# Minibinder interface with a plasmid partition protein

Target, plasmid partition protein: MKSNKKIEIVKRVELNGNEIKKNRESRYLKLKEKLKILIKEESYNKIETARILKEINDNKYYVIDKYKSFDHFIKDYNMAKTTVYRYMKLAIGIDSGKINYELILKKGIYYAIQILENNGCISSPKNILNRSFNIKIKDEKSFDFYKSNTNFTSFLLKELYYNNQELLTNIKNKYNNFKNKK

Starting binder: SSKEEAMEKELFQASKHHQREMQLLREELARGGDEEVVFEKMRQESEKFREAVRRIFEKYRQQ

Predicted starting complex, target first:
């Protein structure tokens, strides 16, 4: 009788602890979904702002409020000149079909702006082809070597991928074995 | 998530519809359509699209 009562108390404490963990996870998932929606909506709001600014500029509506130029209008609205013109390029690119909303939904607004700015470059679309990512190299000696030789490092990674798949695969297998022995 | 995927599908469908309508209006201009009439139609289509996008975001925010 008394041992059964103690077992029931322990089970109730475990259930409450599990319920607390489940409630925290559920709240986090709801917040994460809301955050994703708000981030996407902010991107659409920036596109709408760009379309409004483009229409005001194209039709010279700013003269109705006695602004002498579009630059005076955006300055009085405390908007950065370079940001405004970049966003207007975005609106032009969307309207012309050079980029679309699917790209913006998947890659974000700044990626779409980078595409448009690079396509206007006669010499090269280097930002599309020259993608970068961050990796942390904790070993100081190898970090110094690769950082001091960034062009070689880029060439090395390309060379392994295209012209030495056997070595690349062996290194990948070695990494997987190392990770599993942890 | 399935909710985020559903929202993205609705936004994509609305965006494709808008792009097709705008393309038809651009073609009307190229055929010599009245610029004031066509530009007003473009403004109206853009307002319809903005409202459709607002409704989509509102729908998924309420959950």
């Amino acid at each position: 009788m008394k041992s059964n009562k103690k077992i029931e108390i322990v089970k109730r404490v475990e259930l409450n602890g599990n319920e607390i963990k489940k409630n925290r996870e559920s709240r986090y998932l709801k917040l994460k979904e809301k955050l994703k929606i708000l981030i996407k909506e902010e991107s659409y709001n920036k596109i709408e702002t760009a379309r409004i600014l483009k229409e005001i500029n194209d039709n010279k509506y700013y003269v109705i409020d006695k602004y002498k130029s579009f630059d005076h209008f955006i300055k009085d609205y405390n908007m950065a000149k370079t940001t405004v013109y970049r966003y207007m390029k975005l609106a032009i690119g969307i309207d012309s079909g050079k980029i679309n909303y699917e790209l913006i939904l998947k890659k974000g607004i700044y990626y779409a702006i980078q595409i448009l700015e690079n396509n206007g470059c006669i010499s090269s679309p280097k930002n599309i082809l020259n993608r970068s990512f961050n990796i942390k190299i904790k070993d100081e000696k190898s970090f110094d070597f690769y950082k001091s030789n960034t062009n070689f490092t880029s060439f090395l990674l390309k060379e392994l991928y295209y012209n030495n798949q056997e070595l690349l695969t062996n290194i990948k297998n070695k990494y997987n074995n190392f990770k599993n022995k942890k | 998530s399935s909710k985020e995927e559903a929202m993205e599908k609705e936004l994509f469908q609305a965006s494709k519809h808008h792009q097709r309508e705008m393309q038809l209006l651009r073609e009307e201009l190229a055929r010599g359509g009245d610029e004031e009439v066509v530009f007003e139609k473009m403004r109206q289509e853009s307002e319809k699209f903005r409202e459709a996008v607002r409704r989509i975001f509102e729908k998924y925010r309420q959950q």

All structures and binding changes here are computed predictions, not measurements.

## The target-facing side of both helices

Step 1 makes E4Y and S15N in the binder's first helix and gives a better predicted binder. The starting design has no reliable placement on the target, but this variant does. Y4 lies against target K36, I37 and K40 and has a backbone hydrogen bond to target E33. N15 hydrogen-bonds to target Y44 and touches target Y101. A tyrosine ring plausibly suits the isoleucine and the lysines' hydrocarbon stems, though either mutation could drive the gain. This becomes the parent sequence, the base for further mutations.

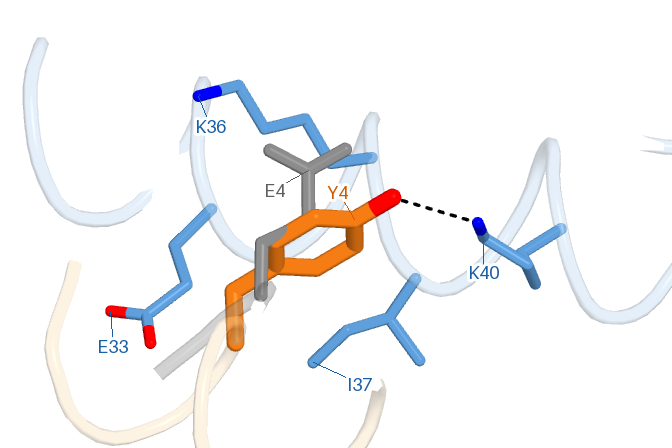
E4Y beside target E33, K36, I37 and K40, with the old side chain gray, the new one orange and target residues blue. Only one of the repeated predictions is pictured each time, with dashes for its possible hydrogen bonds; only those that persist from model to model count as bonds in the text.

Step 2 combines K3L and Q19R in helix 1 with S46Y in helix 2, and predicted binding improves. R19 still touches target N100 and turns glutamine's hydrogen bond to target E102 into a salt bridge. S46 hydrogen-bonds to target R51, whereas the longer Y46 rests on it and bonds to target E48, and binder H18 gains a bond to R51. L3 only grazes target E33, where K3 contacts both E33 and I37, so positions 19 and 46 seem the likelier contributors. All three mutations enter the parent sequence.

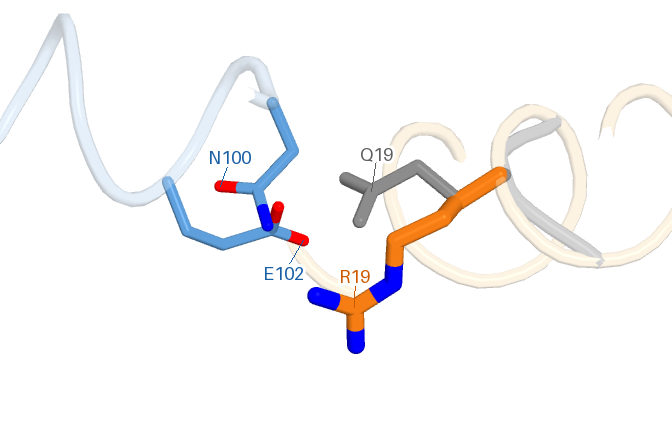
Q19R with target N100 and E102, the old binder overlaid on the new pose.

## Around target D95 and Y101

Step 3, K48R with F49Q in helix 2, yields a poorer predicted binder. Position 48 has no lasting target contact with either side chain. Q49 gives up most of the ring's contact with target Y101, and binder E8, F12 and N15 lose packing against target K40, E102 and Y101, respectively. New contacts from binder Y46 to target I94 and D95 apparently do not compensate, and the parent sequence stays.

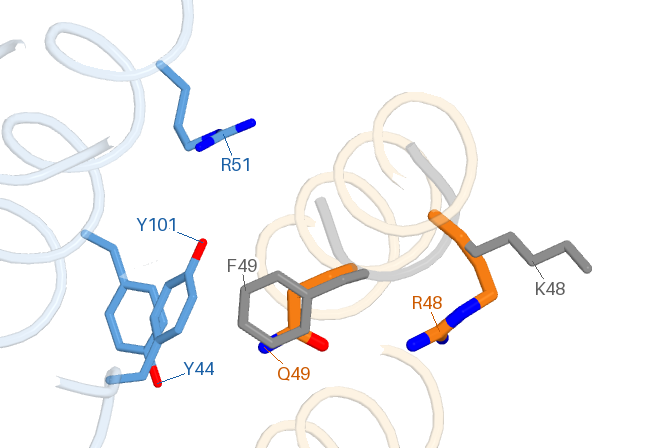
F49Q and K48R with target Y44, R51 and Y101.

In step 4, R26Q in helix 1 and F39W in helix 2 make a poorer predicted binder and are dropped. R26 hydrogen-bonds to the backbone of target D95 and leans on S96, while the shorter glutamine scarcely reaches D95. Position 39 stays out of steady contact, so lost reach at 26 is the likelier cause. The helix 1 packing losses of step 3 also recur.

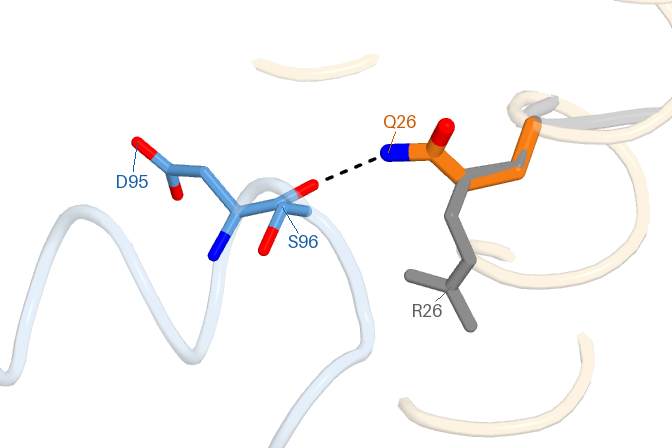
R26Q with target D95 and S96, the old binder overlaid on the new pose.

## Along the target helix from E33 to R51

Step 5 brings Y4Q together with V53T and F57V in helix 2. The result is a far poorer predicted binder and is discarded. In the parent sequence, V53 touches target Y44, F57 covers target K40, E41 and Y44, and Y4 also meets K40. The variant has no dependable pose, probably because removing both rings and making position 53 polar strips away too much hydrophobic surface.

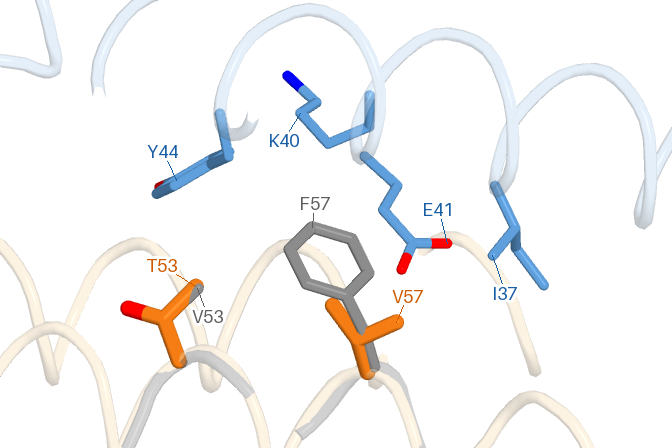
F57V and V53T with target I37, K40, E41 and Y44, the variant overlaid on the earlier pose.

Step 6 tries Y4W and F49W, a poorer predicted binder that is not kept. W4 retains the backbone bond to target E33 and the contacts with K36 and I37, but misses K40. W49 sits against target Y44 and I47 instead of Y101, and binder R19 loses target N100. The bigger rings appear to redistribute packing without improving the fit.

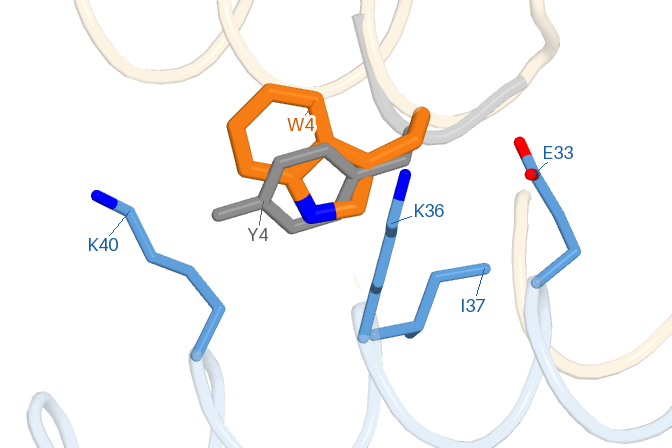
Y4W with target E33, K36, I37 and K40.

With L3H and F57W, step 7 is a much poorer predicted binder, so the parent sequence stands. The variant cannot be placed with confidence. Since L3 only brushes target E33, the more plausible cause is that tryptophan is too bulky for F57's site on target K40, E41 and Y44.

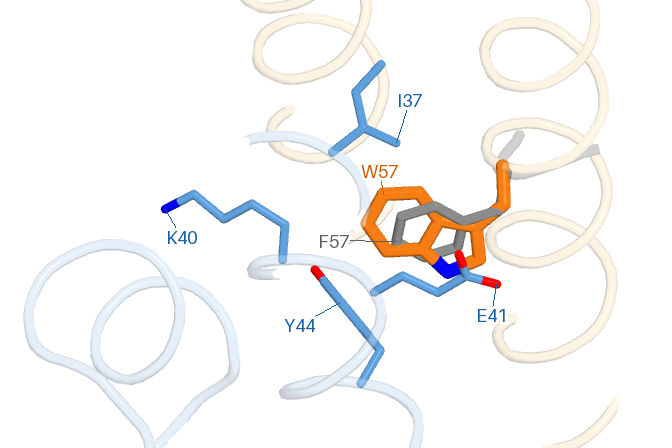
F57W with target I37, K40, E41 and Y44.

Step 8, F39Y and Y46N, leaves predicted binding about the same and is not adopted. Y39, like F39, makes no stable target contact. N46 gives up tyrosine's hydrogen bond to target E48 but bonds to target R51 and D95, suggesting that this charged patch accepts different polar partners. Binder M22 and F49 gain packing on target D95 and Y44, respectively, perhaps offsetting the same helix 1 losses seen in step 3.

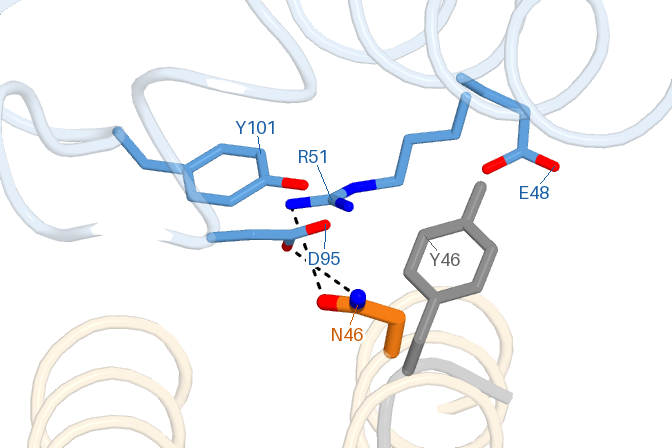
Y46N with target E48, R51, D95 and Y101.

Y4K and L11M, both in helix 1, make step 9 a far poorer predicted binder, and neither is retained. No reliable pose remains. In the parent sequence, L11 sits against target K40 and Y44. Lysine at position 4 replaces a ring with a positive charge beside target K36 and K40, so repulsion is plausible, although M11 may contribute.

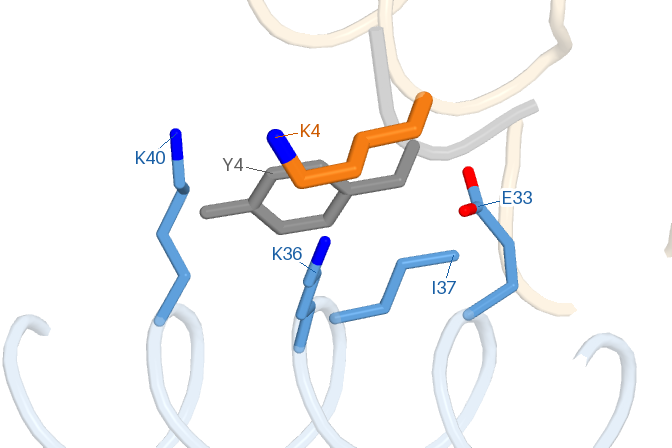
Y4K with target E33, K36, I37 and K40.

## The far end of helix 1 and the helix 2 contacts with target Y44

Step 10 pairs R26K with V53I and produces a poorer predicted binder, leaving the parent sequence unchanged. K26 keeps the charge but loses arginine's hold on target D95 and S96. Together with step 4, this suggests that the guanidinium group matters. I53 still touches target Y44, but the binder shifts. Its L11 and N15 lose their interactions with Y44, while new ones appear, including a hydrogen bond from binder S2 to target E33.

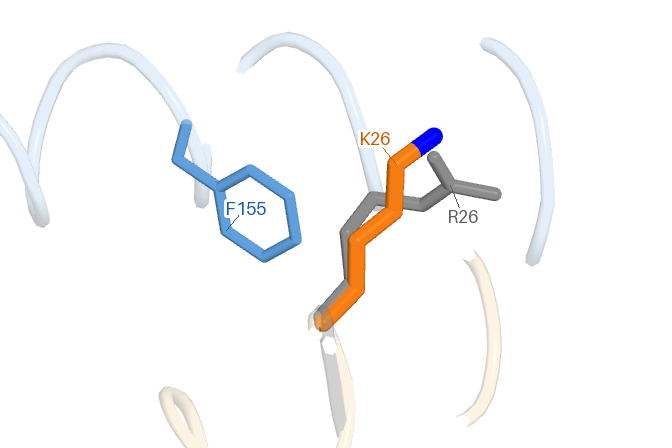
R26K with target F155, the old binder overlaid on the new pose.

Step 11, L29M in helix 1 with F57N, is a far poorer predicted binder and is set aside. The variant has no trustworthy placement. L29 has no persistent target contact to lose, which points to position 57, where a small amide probably cannot replace the ring lying on target K40, E41 and Y44.

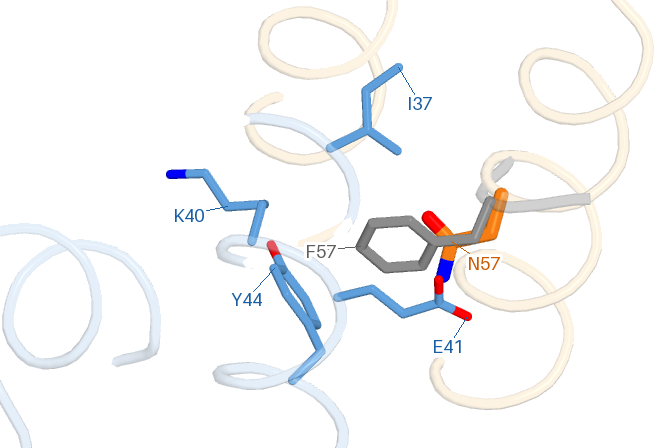
F57N with target I37, K40, E41 and Y44, the variant overlaid on the earlier pose.

## Between target Y44 and Y101

Step 12 makes N15L and F49Q, giving a far better predicted binder and a new parent sequence. L15 gives up asparagine's hydrogen bond to target Y44 and nestles against target Y101 and E102. Q49 now supplies a bond to Y44 and touches both tyrosines, where F49 lies on Y101. Binder F12 moves from target E102 to L105 and K106, and binder Y4 gains a hydrogen bond to target K40, while binder E8 and L11 lose some packing.

Positions 15 and 49 have effectively exchanged polar and hydrophobic roles. That may explain why F49Q fares differently in step 3, where N15 is still present, although K48R also complicates that comparison.

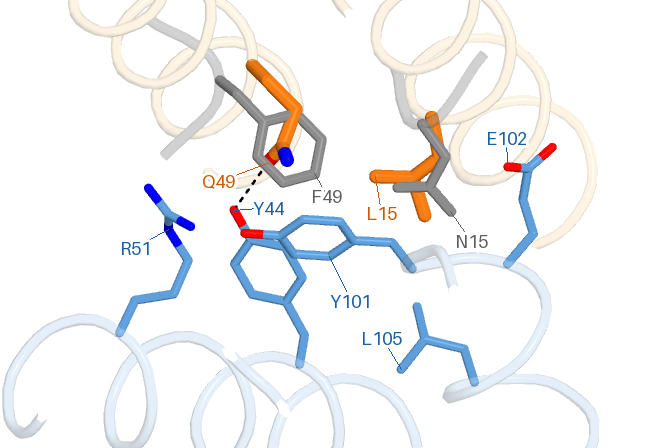
N15L and F49Q with target Y44, R51, Y101, E102 and L105.

## The periphery and the contacts near target E33 and Y101

In step 13, E27A in helix 1 and F39K in helix 2 give a better predicted binder, and both join the parent sequence. Neither position holds a steady target contact before or after. Binder F12 regains target E102, but the contacts do not otherwise explain the gain.

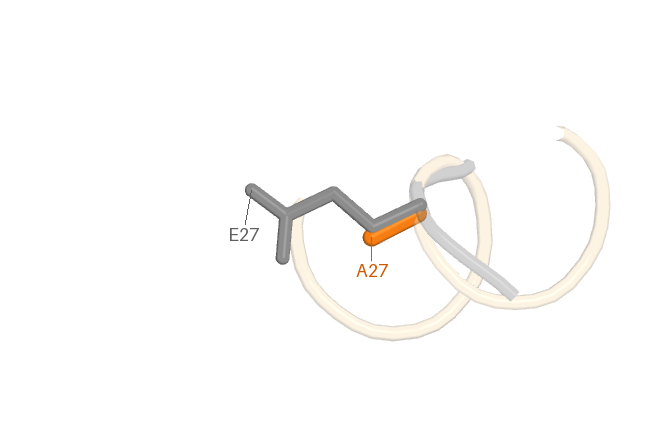
E27A, with no target residue near enough to draw.

Step 14 introduces L3R and Q49F, and the variant is a much poorer predicted binder. In the current parent sequence, L3 has a backbone hydrogen bond to target E33 and rests on I37, whereas R3 merely skims E33. F49 touches target Y44 and Y101 but cannot make glutamine's hydrogen bond, and neither can binder L15. Binder H18, R19 and R26 also lose interactions with target Y101, N100 and I94, respectively. Either mutation could be responsible, and neither is kept.

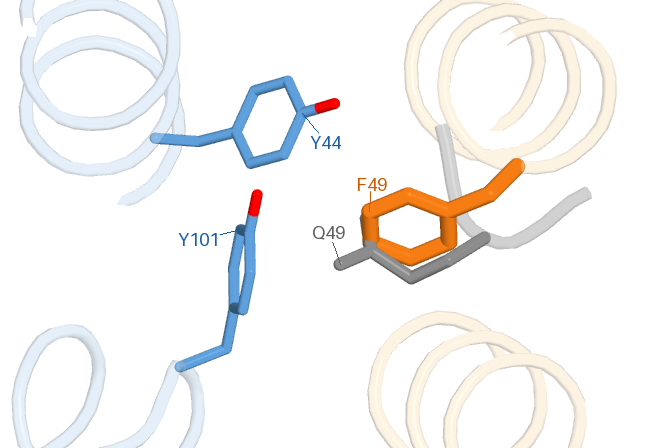
Q49F with target Y44 and Y101.

Step 15, L3Y with R19K, gives a poorer predicted binder and is not carried forward. Y3 keeps the backbone bond to target E33 but loses I37. K19 hardly reaches target N100 and E102, so the salt bridge disappears despite the conserved charge, perhaps because lysine is shorter. Binder Y4 also loses its hydrogen bond to target K40.

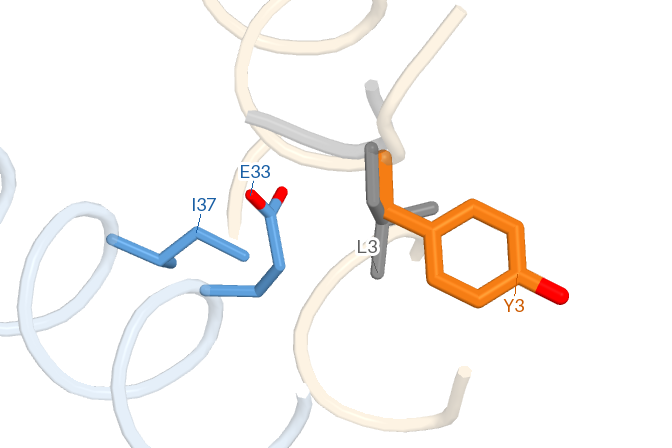
L3Y with target E33 and I37.

## The whole interface

The best design comes from step 13 and is a far better predicted binder than the start, with a confidently modelled interface. It carries K3L, E4Y, S15L, Q19R, E27A, F39K, S46Y and F49Q.

Final sequence: SSLYEAMEKELFQALKHHRREMQLLRAELARGGDEEVVKEKMRQEYEKQREAVRRIFEKYRQQ

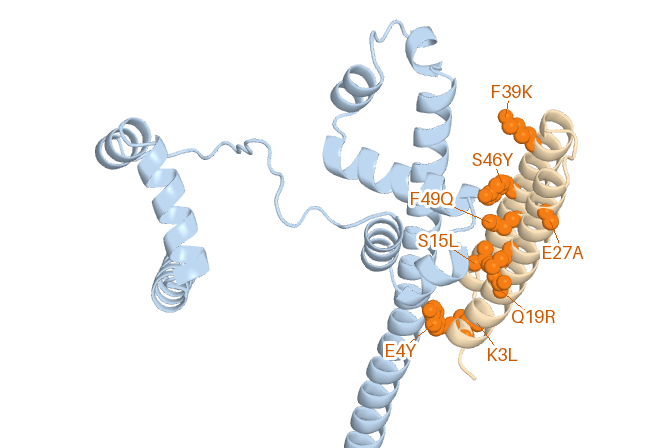
The final complex, with the target pale blue, the binder pale orange and side chains that differ from the start as orange spheres.

Because mutations always come in groups, preferences at single positions are inferences. Along the target helix from E33 to Y44, the predictions favor leucine at binder position 3, tyrosine at 4 and phenylalanine at 57. Binder M7, L11 and V53 add hydrophobic packing, and binder E8, R50 and R61 form salt bridges with target K40, E48 and E41, respectively.

Around target Y44 and Y101, they favor hydrophobic binder L15 paired with hydrogen-bonding Q49, with F12 reaching target L105 and K106. Arginine is preferred at binder 19 for target E102, and at binder 26 for the backbone of target I94 and D95. Binder 46 appears to accept tyrosine or asparagine beside target R51.

The predictions argue against replacing binder F57 with a smaller, polar or bulkier side chain, putting glutamine, lysine or tryptophan at 4, shortening the arginines at 19 and 26, or leaving both 15 and 49 unable to hydrogen-bond to target Y44.